# Swap by swap: an antibody Fv against a DUF3990 protein

The target is a DUF3990 domain-containing protein from Bacillota: MESKIILFHSDEESKCKKFVEEENSLIISENSKDDIWLGKGMYFWDNKGNANWWKVKQESRHKDKRYSIVIVNAVLNSLLDLTDFEVYMKMEELWQEVCKLCNLDSNVPVGKKLNFLYETLNFEEKYDLIKIYGKYNRTPNKGFFKFDYQSMKSEPTLNIKCIYSIRNEKCIVEKEIKEE

The starting Fv: VH: EVKLHQSGAELVNPGASVKISCKAPGYTFRGLYTEWVKQRPGHGLEWIGEINAKNGKTNYNEKFKDKATFTADTSSNTAYMQLSSLTSDDSAVYYCAKQSFRYWGQGTTVTVSS VL: DIELTQSPSSMYASLGERVTITCKASQDVLRQVNWFQQKPGKSPKTLIYHSWMLNDGVPSRFSGSGSGQDYSLIISSLEFEDMGIYYCLQDLFGRATFGGGTKLELK

Predicted complex (target, then binder):
């Protein structure tokens, strides 16, 4: 049974049109800050609200550009789920083994680790997409989650966002631009 | 479910050549290697080599580099292996595989008459 | 080339039994190990890839583990349809080699 998910990508309107209209047209991020995240790949949010939030943020930064949201339906059969504790631990063990065998510095951003695994250990043929939680630190605020969590070590938050990076378009079964 | 379809069995004379095909679904074929494997009755499996259909890059096991030649046709999503100068040692079942051996073809039996 | 040594070469097991098959590599293969099953007269069917990932349509009674040079395939509760020959393979850096196989027969 194939597991599927709907994912959302915010980008410049022209890039979104090209991606939807062409095969093998993933909008690959090659930004240096991707090293801190998931490296190369096309980045997606798991809900429309986060994609809208990102779109508005980008439009305020680049007022001369129009932005759109792409919706994809993706299969999860070949998912590297780094939000799963057991998967995370296996990947940490693998990374330490790789560094020992290849004499590498193990203290590098996760995006560099993933790029290395995809390039050197053929992860492209094993994992089509990667899932992570991103922590977005903000000043503590008032609102729906506000409560005195005094001695609690955990609490509800909006500051954790689910992010996917698609490395192989094979997992995308449907793609379209969100109608306004 | 990925389905790889190989061409049918071959009965050939010594010294001849054969060409085996392996057709994959388009979403599996592009940008990925097709692997080729030999299996003789009572023997283990041997990796022959691989071809990436998108860029034509090939890697051959040294044992087979003078025996096998790989080609690919992206318009038909089909990879090919040609075996040349056939001898009785080449009688075997030949498999294709894709996505790091996650999916296998049904096999092609080659019989070289003695 | 990286050698893979499977143990045992053959075995008998009863229905419902837990079965473990091992594969030892001549060097660290960084978990780039697959396990596949081949029934008589049939093509290979991959069960486990990347040492621990269950392949599409494979029953959950199959699992894989291991690291470094030592890998295992586990069948938690043997079923009649599980009879056949089991192989490991490694494809570290794109050069594949295969274990000698383990024939699993009903006791």

Numbering runs sequentially along each chain. Binder residues carry VH or VL, and residues without a chain label belong to the target.

The site is largely helical. VL covers a hydrophobic patch of L94, V98, L101 and L121, bordered by K90, E93 and E97, and also reaches F123, K126 and Y127. VH meets E125, K126, K170 and the loop residue S78.

All structures and effects here are computational: a prediction, not an assay, decides each outcome. Each variant is built on and compared with the incumbent, the best design so far.

## 1. VH Q99W

This swap seems to help predicted binding. In CDR-H3, the glutamine rests against K170 alone, while tryptophan spans E125, N168 and K170. Elsewhere, VL Y49 gains a hydrogen bond to S78 and VL D91 a salt bridge to K126. The broad ring probably covers more surface and may settle the whole Fv. The variant becomes the incumbent.

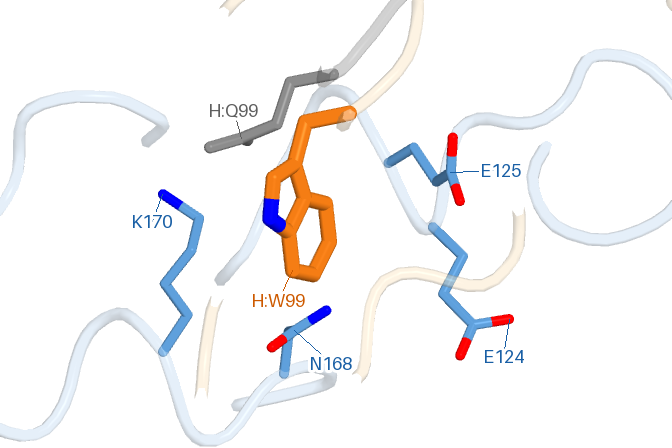
VH Q99W, with the old side chain in gray, the new one in orange and target E124, E125, N168 and K170 in blue. In every panel, a dashed line is a polar contact in that particular model; only those that persist from model to model count as bonds in the text.

## 2. VH L32W

Honestly, the VH L32W variant looks like a step backward in the model. The CDR-H1 leucine touches E124 and makes a backbone hydrogen bond to E125. Tryptophan keeps that bond but leans on K170, which VH Y27 no longer reaches. VH Y33 and VH S100 lose their backbone bonds to E125, so the extra bulk may be displacing its neighbors. The incumbent stays.

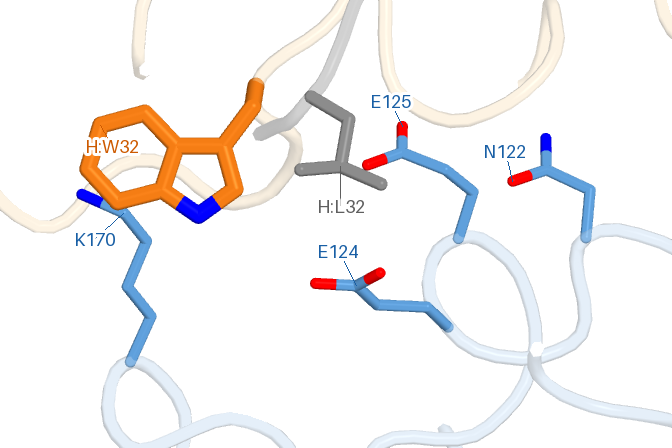
VH L32W beside target N122, E124, E125 and K170.

## 3. VL R31F

In the presence of VL R31F, predicted binding appears enhanced. The CDR-L1 arginine forms salt bridges with E93 and E97 and touches L94. Phenylalanine gives up the bridges and lies against K90, E93 and L94, while VL Q32 picks up L121. Exposed salt bridges often earn little because water competes for the charges, so a ring over leucine and the aliphatic parts of charged side chains may be the better trade. This is the new incumbent.

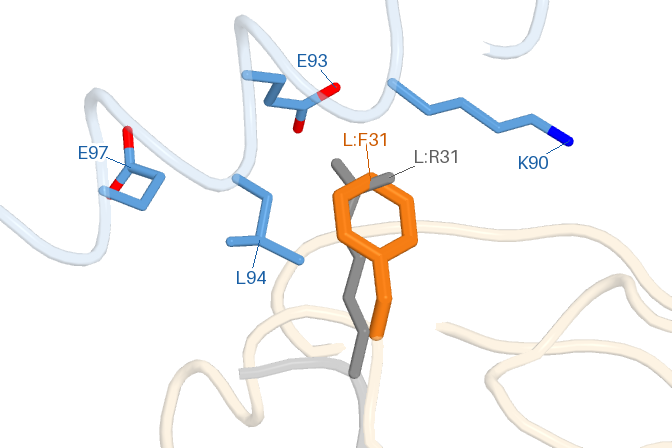
VL R31F beside target K90, E93, L94 and E97.

## 4. VL Y49W

The computed binding call for VL Y49W is no change. This framework tyrosine hydrogen-bonds to S78 and contacts K126. Tryptophan lacks the bond but covers S78, K126 and Y127, and the wider contact plausibly offsets the loss. The incumbent keeps its tyrosine.

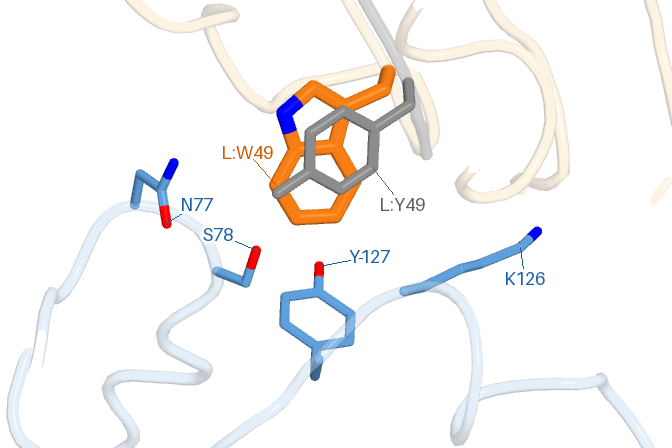
VL Y49W with target N77, S78, K126 and Y127.

## 5. VH Y33D

This swap seems to hurt predicted binding badly. Both residues bond to E125 through the CDR-H1 backbone, but aspartate also puts a negative charge beside that glutamate. Repulsion is the likely cost, and the contacts of VH Y27 with K170 and VH W99 with N168 disappear too. The variant is dropped.

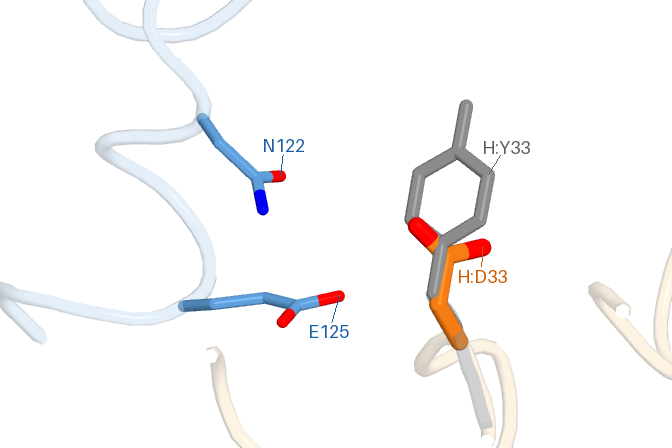
VH Y33D near target N122 and E125.

## 6. VL Y49Q

The VL Y49Q variant looks like a large step backward in the prediction. The tyrosine engages S78 and K126, but with glutamine the Fv cannot be placed reliably, so there are no new contacts to read. Since tryptophan is tolerated, the position may need a large aromatic face. The incumbent stands.

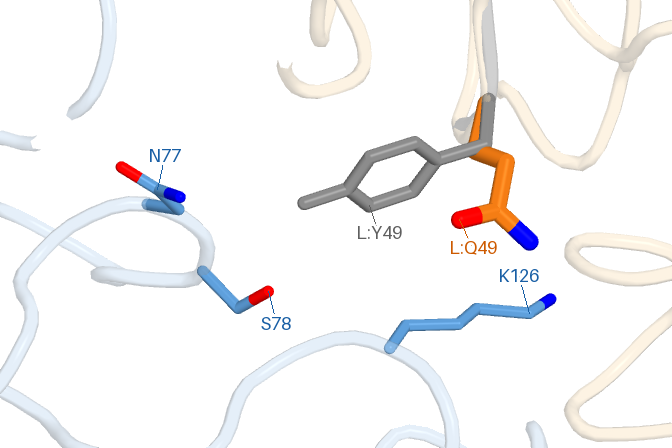
VL Y49Q laid onto the incumbent's pose, with target N77, S78 and K126.

## 7. VH G31Y

With VH G31Y, modelled binding appears diminished. The CDR-H1 glycine only grazes E125, and tyrosine finds no lasting partner. The contacts do not explain the loss, though glycine may allow a loop shape that tyrosine resists. The swap is not kept.

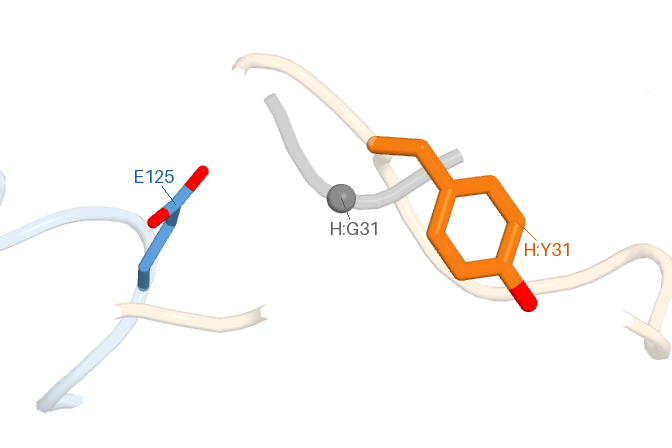
VH G31Y near target E125.

## 8. VH L32W, VH S100A and VL Y49W

The predicted binding call for these swaps together is no change. VH W32 touches E124 and bonds through its backbone to E125, which the leucine simply rests against in the incumbent. In CDR-H3, VH A100 keeps the contact with K126 but loses the serine's hydrogen bonds to E125. VL W49 again covers S78, K126 and Y127.

VH L32W is harmful alone in variant 2, so either its companions or the newer background may compensate here. The incumbent is unchanged.

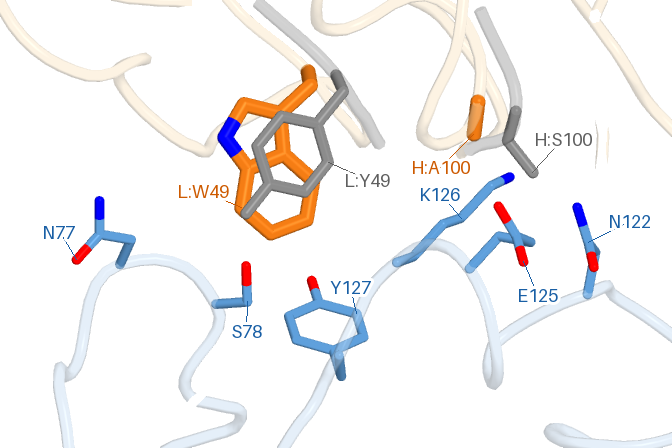
VL Y49W and VH S100A with target N77, S78, N122, E125, K126 and Y127.

## 9. VH Y27M

This swap seems not to matter for predicted binding. Tyrosine and methionine both lie against K170 from CDR-H1, and other contacts hold. A flexible nonpolar chain apparently serves as well as a ring. The incumbent stays.

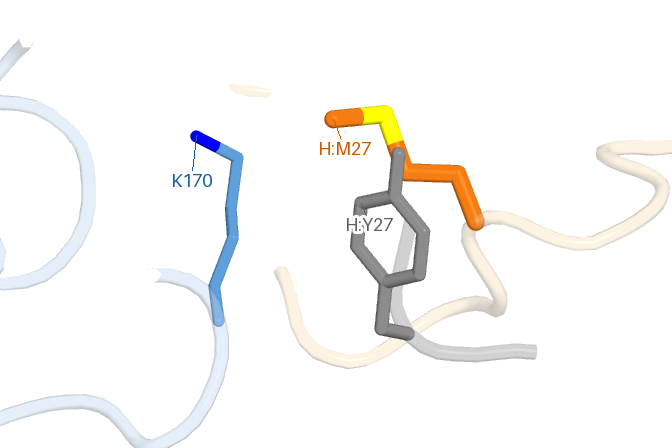
VH Y27M beside target K170, with the old binder laid onto the new pose.

## 10. VH R30V

Honestly, the VH R30V variant looks like a wash in the model. The CDR-H1 arginine just brushes N24, and valine makes no consistent contact, which suggests a peripheral position with little to lose. The swap is not carried forward.

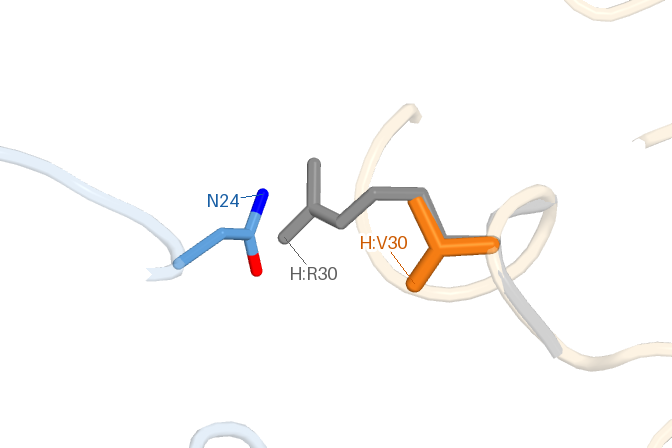
VH R30V near target N24.

## 11. VL D91Y

In the presence of VL D91Y, predicted binding appears sharply diminished. The CDR-L3 aspartate forms a salt bridge with K126, whereas tyrosine can touch the lysine but cannot balance its charge. Binder side chains surround K126, which may make this bridge worth more than those given up in variant 3. The incumbent keeps its aspartate.

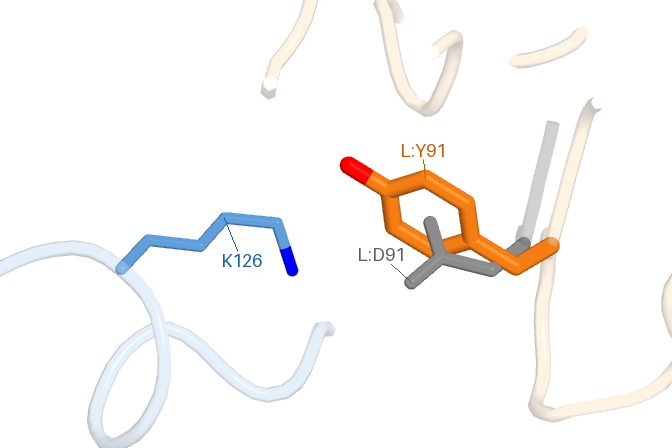
VL D91Y beside target K126.

## 12. VH W99H, VL M53N and VL F93V

The computed binding call for this combination is a loss. VH H99 retains K170 but lets go of E125 and N168. In CDR-L2, VL N53 trades packing against Y127 for a hydrogen bond to it. In CDR-L3, VL V93 no longer holds L101, T120 or L121 as the phenylalanine does. Reduced nonpolar coverage is a reasonable reading, but no single swap can be blamed. The variant is dropped.

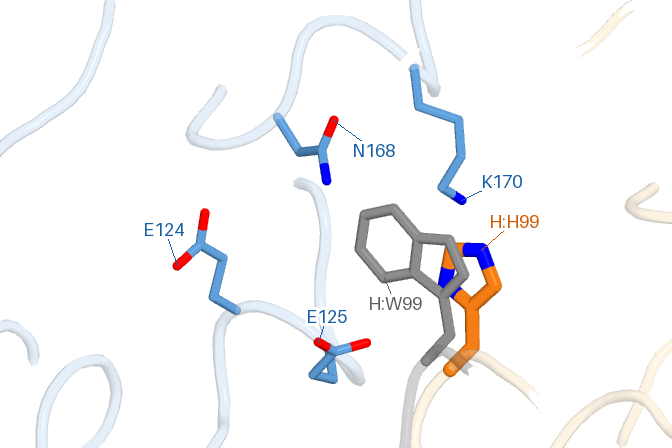
VH W99H with target E124, E125, N168 and K170.

## 13. VL H50D

This swap seems to hurt modelled binding severely. The CDR-L2 histidine sits against F123, K126 and Y127 and hydrogen-bonds to Y127. Aspartate keeps that bond and even adds a salt bridge to K126, but it loses F123. Burying a carboxylate is costly, and since K126 already pairs with VL D91, another acid may bring little in return. The incumbent stands.

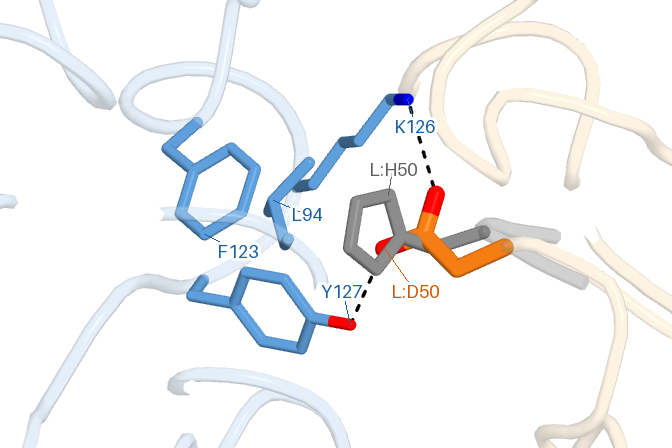
VL H50D among target L94, F123, K126 and Y127.

## 14. VL L30G, VL Y49H and VL W52G

This variant looks like a big step backward in the prediction. In the incumbent, VL L30 contacts E97 and V98, VL Y49 engages S78 and K126, and VL W52 rests on K90. The variant has no trustworthy placement on the target. Stripping side chains from CDR-L1 and CDR-L2 while shrinking the framework ring probably removes too much surface, although the effects cannot be separated. None of the swaps is kept.

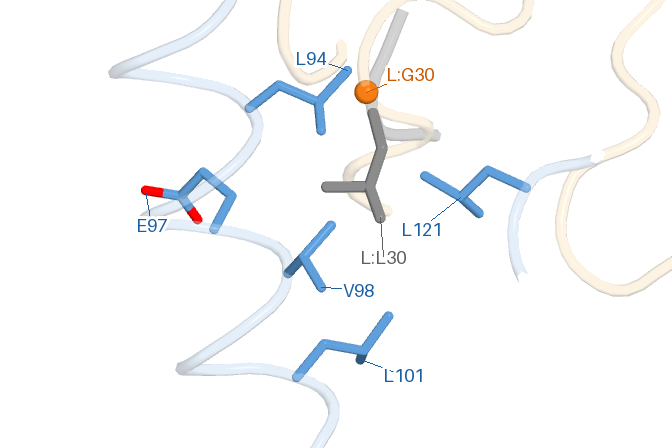
VL L30G laid onto the incumbent's pose, with target L94, E97, V98, L101 and L121.

## 15. VH Y33K, VH W99Q and VL Y49W

With these swaps, predicted binding appears enhanced. VH K33 keeps the backbone bond to E125, lies along that glutamate and adds a hydrogen bond to N122. VH Q99, the starting residue again, gives up E125 and N168 but both touches and hydrogen-bonds to K170. VL W49 trades the bond to S78 for coverage of S78, K126 and Y127. Nearby, VH S100 shifts its hydrogen bonding from E125 to N122, and VH E35 no longer sits close to the like-charged E125.

A lysine near E125 fits the poor showing of aspartate in variant 5, but it is never tested alone, so the credit belongs to the combination. The variant becomes the incumbent.

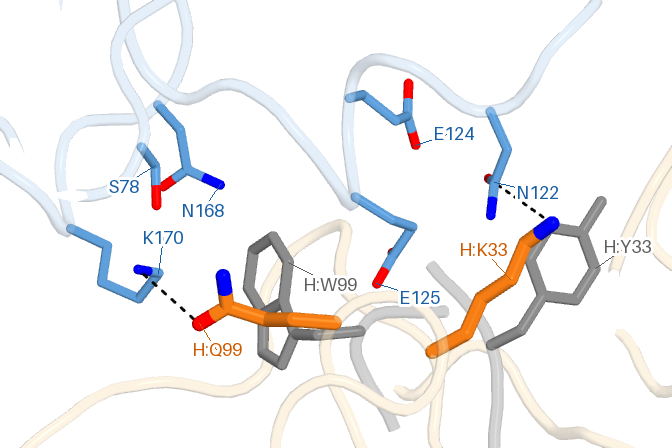
VH W99Q and VH Y33K with target S78, N122, E124, E125, N168 and K170.

## The final design

Variant 15 is the best overall. It differs from the start by VH Y33K, VL R31F and VL Y49W, and it is predicted to bind far better, through a confidently modelled interface.

Its sequence: VH: EVKLHQSGAELVNPGASVKISCKAPGYTFRGLKTEWVKQRPGHGLEWIGEINAKNGKTNYNEKFKDKATFTADTSSNTAYMQLSSLTSDDSAVYYCAKQSFRYWGQGTTVTVSS VL: DIELTQSPSSMYASLGERVTITCKASQDVLFQVNWFQQKPGKSPKTLIWHSWMLNDGVPSRFSGSGSGQDYSLIISSLEFEDMGIYYCLQDLFGRATFGGGTKLELK

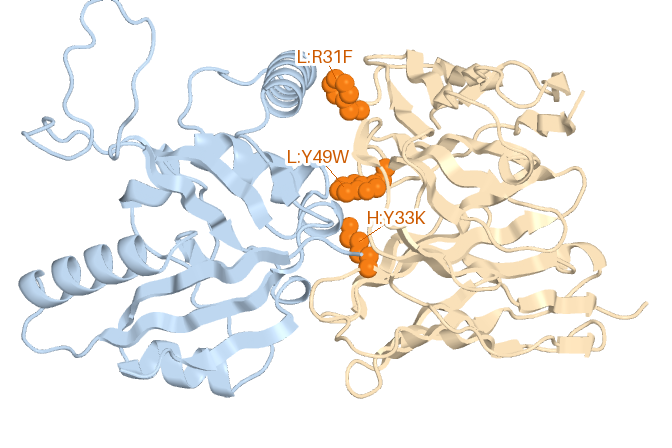
The whole final complex, with the target in pale blue, the binder in pale orange and side chains that differ from the start as orange spheres.

## What this target wants

The predictions favor a close fit around K126 and Y127: an acid at VL 91 to pair with the lysine, histidine at VL 50 reaching F123, and tyrosine or tryptophan at VL 49. Beside L94 they prefer phenylalanine to arginine at VL 31. VL L30, VL W52 and VL F93 add nonpolar coverage that looks worth keeping, though that evidence comes only from combined swaps.

Near N122, E125 and K170, the best modelled arrangement has lysine at VH 33 and glutamine at VH 99, while tryptophan beats glutamine at VH 99 in the starting background. VH 27 tolerates methionine and VH 30 valine.

The predictions disfavor aspartate at VH 33 or VL 50, glutamine at VL 49, tyrosine in place of the VL 91 acid, and a bulky ring introduced alone at VH 31 or VH 32.